Researcher: What is the starting design, and how does it sit? The target is a phosphoribosyltransferase domain-containing protein from the PVC group: MKIRLKDIWETAVNLLYPPHCLGCESSLHRQVDQYLCGGCRKGITYVQSPRCPRCGAGLGPYSHSPEKGCVYCKTVRLRFDGAFSAVYFQGAVKELIHHFKYRKKEYLAGPLTTLVYKALDIGVPFPENPHWIIPVPLHWRRKVQRGFNQAELLARYIGKYLGVEVLPSNLSRVRDTHSQTSLGTSQREENVRGAFEVRTPARINGKNVLLVDDVLTTGLTASECARVLKGAGARMVYVLTVARSVGPDQEP

The binder is a nanobody, numbered sequentially along its chain: QVQLQESGGGLVQAGGSLRLSCAASGTISSDDPMGWYRQAPGKEREFVATIYGGGFTDYADSVKGRFTISRDNAKNTVYLQMNSLKPEDTAVYYCAVSVNPGRRIRNRKRYWGQGTQVTVSS

A model of the two together, with the target as the first chain:
Amino acid sequence: MKIRLKDIWETAVNLLYPPHCLGCESSLHRQVDQYLCGGCRKGITYVQSPRCPRCGAGLGPYSHSPEKGCVYCKTVRLRFDGAFSAVYFQGAVKELIHHFKYRKKEYLAGPLTTLVYKALDIGVPFPENPHWIIPVPLHWRRKVQRGFNQAELLARYIGKYLGVEVLPSNLSRVRDTHSQTSLGTSQREENVRGAFEVRTPARINGKNVLLVDDVLTTGLTASECARVLKGAGARMVYVLTVARSVGPDQEP
Amino acid sequence: QVQLQESGGGLVQAGGSLRLSCAASGTISSDDPMGWYRQAPGKEREFVATIYGGGFTDYADSVKGRFTISRDNAKNTVYLQMNSLKPEDTAVYYCAVSVNPGRRIRNRKRYWGQGTQVTVSS
Repeated sequence: MKIRLKDIWETAVNLLYPPHCLGCESSLHRQVDQYLCGGCRKGITYVQSPRCPRCGAGLGPYSHSPEKGCVYCKTVRLRFDGAFSAVYFQGAVKELIHHFKYRKKEYLAGPLTTLVYKALDIGVPFPENPHWIIPVPLHWRRKVQRGFNQAELLARYIGKYLGVEVLPSNLSRVRDTHSQTSLGTSQREENVRGAFEVRTPARINGKNVLLVDDVLTTGLTASECARVLKGAGARMVYVLTVARSVGPDQEP
Repeated sequence: QVQLQESGGGLVQAGGSLRLSCAASGTISSDDPMGWYRQAPGKEREFVATIYGGGFTDYADSVKGRFTISRDNAKNTVYLQMNSLKPEDTAVYYCAVSVNPGRRIRNRKRYWGQGTQVTVSS
């Protein structure tokens, strides 16, 4: 009989410290719940069709697919060719991503990508298949601080699911853009400009790229990644995220 | 070209247990999700459980805590351990796999087994 380290750890934790929901901190039933209680799981809101073809925002059932963007993205110049986000960045999803990003809970990559798999079972919105998956890069200083690139972990899971190879090091973040919480939209556009570089353009020239990140907010980071990738010869750049903001003022 | 064969169904009293098996053959990766669905007489087919690559699982609320899905990747076989069975669990249980032939996300297809009957008597 094989005993997994996860099983031993969970048994020890439940004997001394009962597991708590990562969404609301209520106690979990060990055999029923894994990371979220039933209430928090039911509160996860999937982005519904129809979706904006530019930014992936959920539209009302009577909305037309606007060629020039939707109410959420018409004021932003997005350089990628389409986006898909599985869920809204709120409630339990926001807490799971916070734990994943800032509490070094790398094991949450699987649960988070399962949200993506469930959303993709309804249908894939991208007109062309990607040749590569590229994670949005983290600056090397921040990678040292966190111990990992969260987008890279997500990309590896999604790549296995989709059968698409991951290029984890071809796009790099060459400038560490520190948080400046007072920055407006145009200042944030300038803040990310020039922050990314393609190391080996020949590998992406003429290819479709699926850019992976955890949360899509304004889309400016993904847009700058797309600009750099297209400058290196990428044909189509699509964006895939676990979550998206519910409104224009939401911070990741 | 995927073939699925379920086994392990039968008649059981309420409160009892059954273990369903589904052997998959054909072009299948250990990363392709496999799962179970069920269809009671006069009802639509409903989701029961899925296991994803990396061993992550998902369950319908009606079976959570009573059913456990598992996978033996060496045998391409998925199992459904059903405990504390209720008459409401009576249905034909179908195995399913979602495959991505040719690494094309637009071509992902779901294949179904023929089903195995589970009957839970009062």

Modeller: Nothing here has been made or tested; structures and binding effects are all predictions. The binder's CDR2 lies against a target helix, with Y52 on T114 and Y117, F56 near G110, and D58 paired with K118. CDR1 touches target K160 and Y161, while CDR3 spans Y161, L162 and the loop from V124 to P130.

Researcher: If we make R104D in the binder's CDR3, do we lose affinity?

Modeller: No, we are predicted to gain it, and the edit is kept. Both side chains rest on target N129, whose backbone hydrogen bond shifts from binder R106 to R103. Aspartate may ease repulsion within this arginine-rich loop.

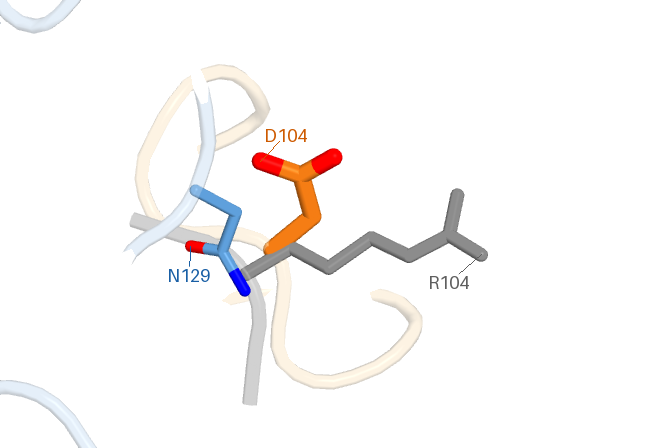
R104D beside target N129, with the old side chain gray, the new one orange and target residues blue. Here and below, any dashes link polar atoms that lie close in one sampled model; the discussion ignores those that don't recur across predictions.

Researcher: Does R106P, also in CDR3, make this a weaker binder?

Modeller: Yes, weaker in the prediction, so it is dropped. Arginine hydrogen-bonds to the backbone of target P127 and lies against E128. With proline, the pose is too uncertain to read. Proline cannot donate a hydrogen bond and may also distort the loop.

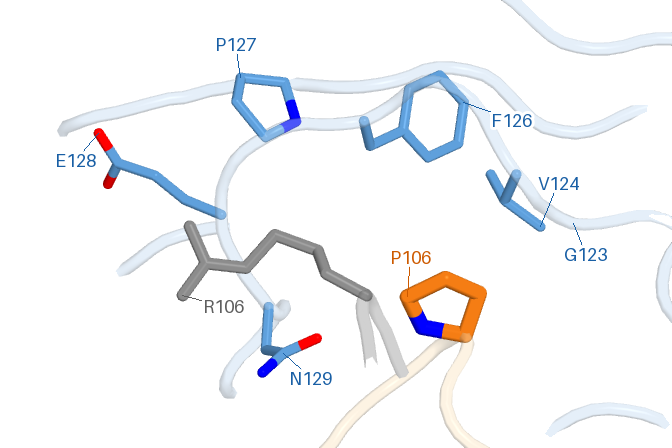
R106P with the target loop around P127, E128 and N129.

Researcher: How does R106S change binding?

Modeller: It erodes predicted binding, so arginine stays. Serine only grazes target F126 and N129, giving up the contacts with P127 and E128. Binder D104 gains a hydrogen bond to N129 as R103 loses its own. Serine is probably too short to replace arginine.

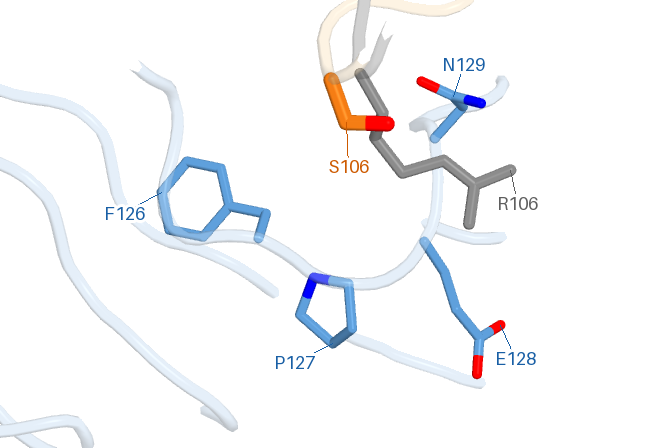
R106S with target F126, P127, E128 and N129.

Researcher: What's the verdict on F56L in CDR2?

Modeller: Favorable: stronger predicted binding, and it joins R104D. Leucine keeps phenylalanine's packing on target G110 and T114 but leaves P111. Elsewhere, binder D61 forms a salt bridge with target R41, R106 forms one with E128, and R108 reaches V124. The smaller hydrophobic group may let the binder settle better against the helix.

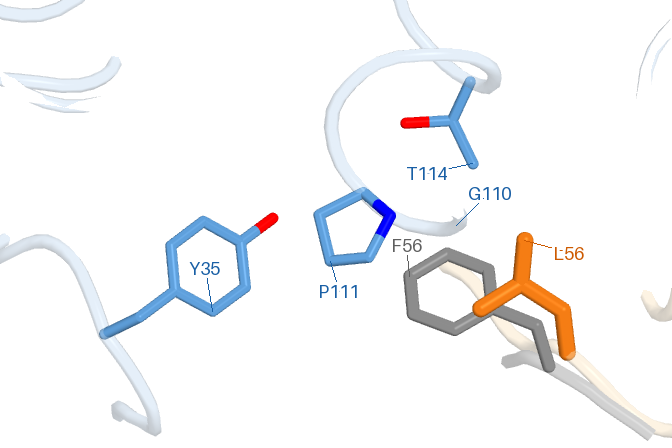
F56L with target G110, P111 and T114.

Researcher: How does G102N in CDR3 alter the interaction?

Modeller: The computed interaction is greatly diminished, so glycine stays. Neither residue holds a contact with the target, though binder R106 loses its salt bridge to E128. The contacts hardly explain so large a drop; the loop may need glycine's backbone freedom.

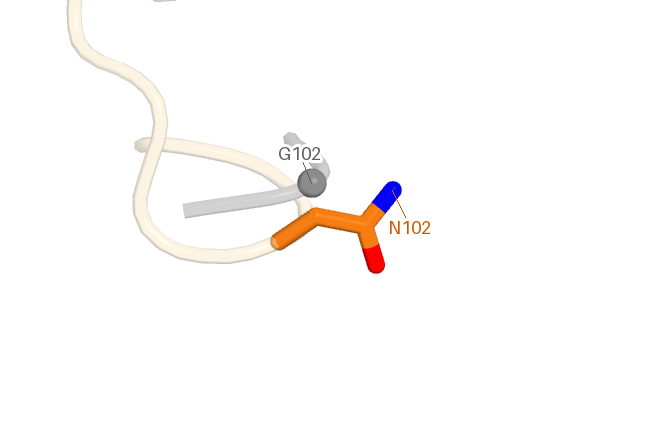
G102N, with no target residue close enough to draw.

Researcher: Is N107D, further along CDR3, an improvement over the running best?

Modeller: No, it's a predicted step backward and is set aside. Neither side chain steadily touches the target. Despite some new packing elsewhere, binder Y52 leaves target Y161, R108 leaves V124, and the R106 bridge to E128 opens. The effect looks indirect, and suggests that negative charge does not help everywhere in this loop.

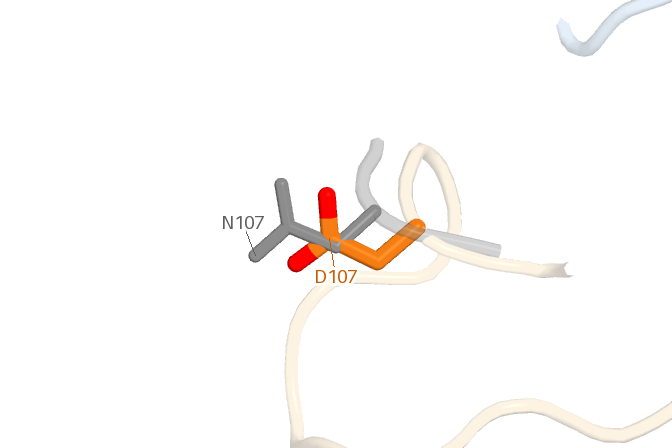
N107D, with no target residue near enough to show.

Researcher: If we make R106P now, with L56 in place, do we lose affinity?

Modeller: Yes, predicted affinity falls sharply, and arginine stays. In this background it has a salt bridge to target E128 as well as the P127 hydrogen bond, so there may be more to lose. Proline again yields no reliable pose.

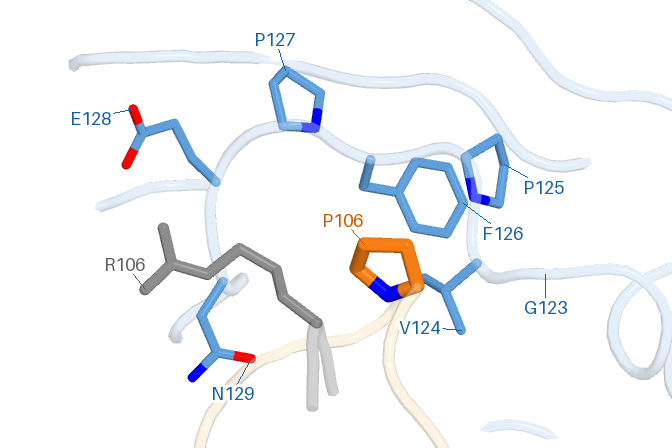
R106P laid onto the earlier design's pose, with the target loop from G123 to N129.

Researcher: Does D104N weaken the binder?

Modeller: Yes, it is modelled as weaker, so aspartate remains. Asparagine still sits on target N129, but binder R106 trades its E128 salt bridge for packing on P127. Since aspartate beats both arginine and its own neutral counterpart, the negative charge itself seems to matter.

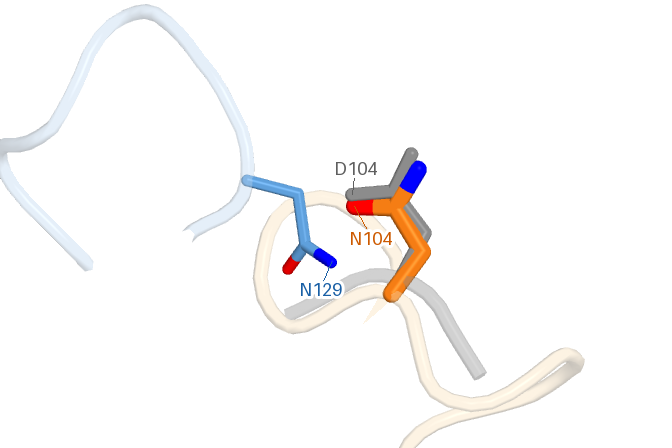
D104N beside target N129.

Researcher: What does Y52F in CDR2 do to binding?

Modeller: It erodes predicted binding severely and is dropped. Phenylalanine keeps tyrosine's packing on target T114 and Y117 but loses Y161. Binder R106 also loses its E128 bridge, and new salt bridges from D31 to target K160 and from R108 to D121 don't compensate. Only a hydroxyl is removed, so it probably helps seat the ring.

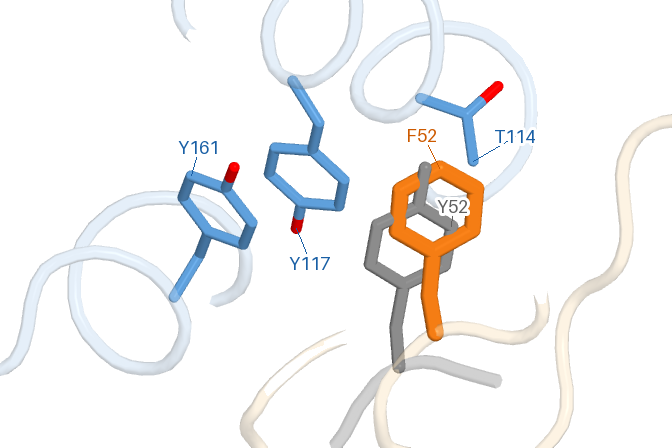
Y52F with target T114, Y117 and Y161.

Researcher: And the verdict on S98L in CDR3?

Modeller: Favorable: binding is predicted to strengthen, and leucine is carried forward. Serine has no lasting target contact, whereas leucine packs against Y161, plausibly covering more of that aromatic ring. Binder R108 also gains target L162. I105 loses F126 and R106 loses its E128 bridge, so that bridge alone does not decide outcomes.

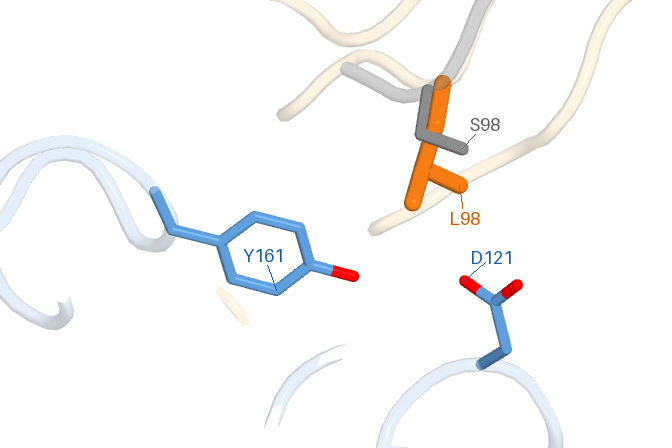
S98L with target D121 and Y161.

Researcher: How does R103G in CDR3 alter the interaction?

Modeller: The modelled interaction is enhanced, and the edit is kept. Arginine only brushes target N129 and G163, and glycine only N129, so little is sacrificed. Binder I105 regains target F126 and R106 regains its E128 bridge. Extra flexibility or less positive charge may help those neighbors settle.

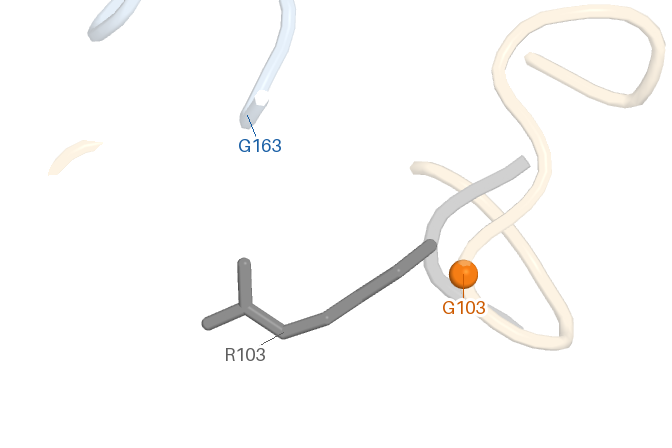
R103G near target G163.

Researcher: Is R106K an improvement over the running best?

Modeller: No, it's a step backward in the prediction, and arginine stays. Lysine hydrogen-bonds to the backbone of target P127 and makes a backbone hydrogen bond with N129, but lacks arginine's packing and salt bridge with E128. Binder I105 shifts from target F126 to V164. With proline and serine also worse, the position seems to need arginine's reach and broad charged tip, beyond charge alone.

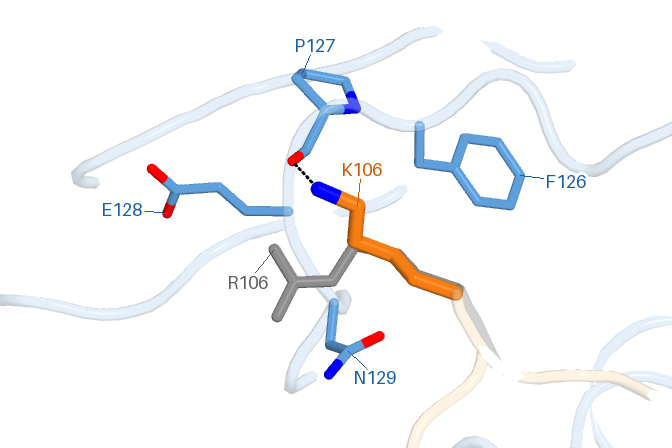
R106K with target F126, P127, E128 and N129.

Researcher: If we make D58N in CDR2, do we lose affinity?

Modeller: Yes, computed affinity falls steeply, so aspartate stays. Its salt bridge with target K118 disappears, and asparagine merely rests on T114. Binder R106 loses its E128 bridge too. The side chains are similar in shape, which points to the charge pairing as the main loss.

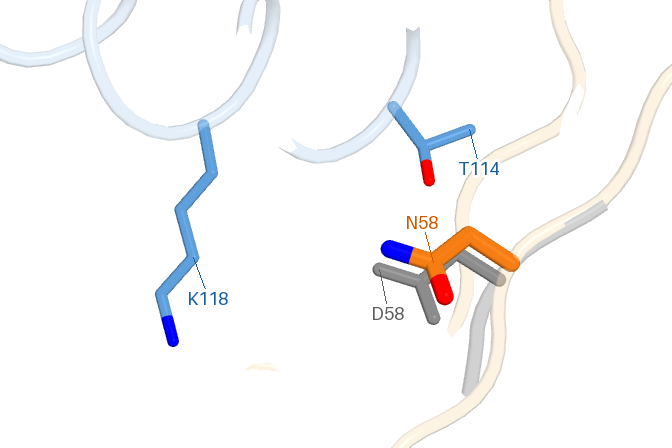
D58N with target T114 and K118.

Researcher: Does N100M in CDR3 make a weaker binder?

Modeller: Yes, far weaker as predicted, and it is dropped. Asparagine hydrogen-bonds to the backbone of target L162, while methionine only packs there. Binder R108 moves from target Y161 to L120, and R106 loses its E128 bridge. The backbone at this helix end seems to want a polar partner.

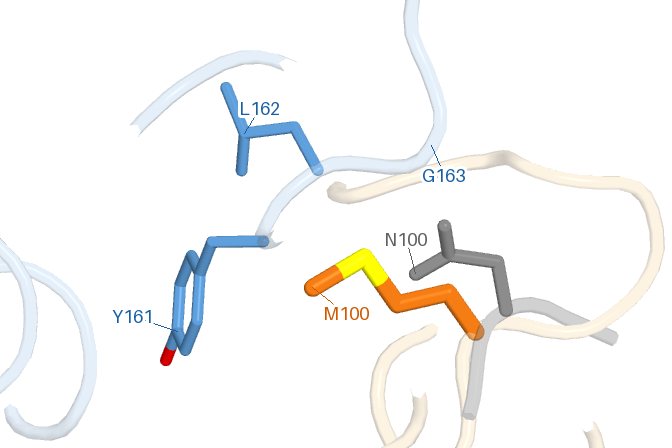
N100M with target Y161, L162 and G163.

Researcher: Which design is best overall?

Modeller: The one carrying F56L, S98L, R103G and R104D. Its modelled interface is confident, and it is predicted to bind far better than the start. Its sequence is: QVQLQESGGGLVQAGGSLRLSCAASGTISSDDPMGWYRQAPGKEREFVATIYGGGLTDYADSVKGRFTISRDNAKNTVYLQMNSLKPEDTAVYYCAVLVNPGGDIRNRKRYWGQGTQVTVSS

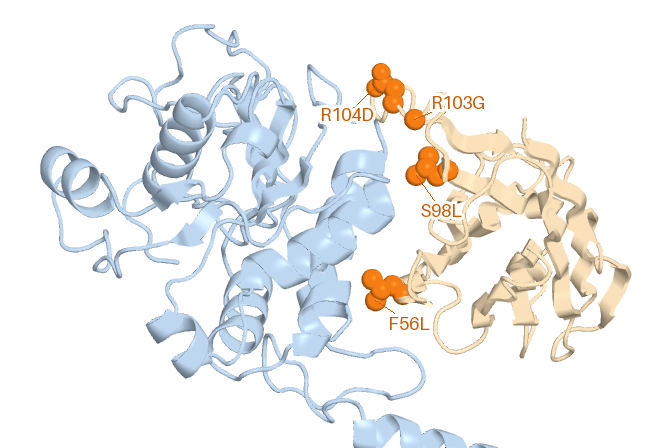
The whole final complex, with the target pale blue, the binder pale orange and the changed side chains as orange spheres.

Researcher: What does this target want from a binder?

Modeller: Along the helices, the predictions favor tyrosine at binder position 52 against target Y117 and Y161, leucine at 56 against G110 and T114, and leucine at 98 on Y161. They also favor aspartate at 58 facing target K118 and asparagine at 100 bonding to the L162 backbone.

At the target loop, they favor arginine at binder position 106 for E128 and aspartate at 104 beside N129, preceded by glycines at 102 and 103. Binder I105 in that loop's hydrophobic patch, R108 on target Y161 and R110 paired with D121 also contribute contacts, though no trial varies them.

The predictions argue against neutralizing either of those aspartates, removing the Y52 hydroxyl, or placing methionine at 100, asparagine at 102, aspartate at 107, or proline, serine or lysine at 106.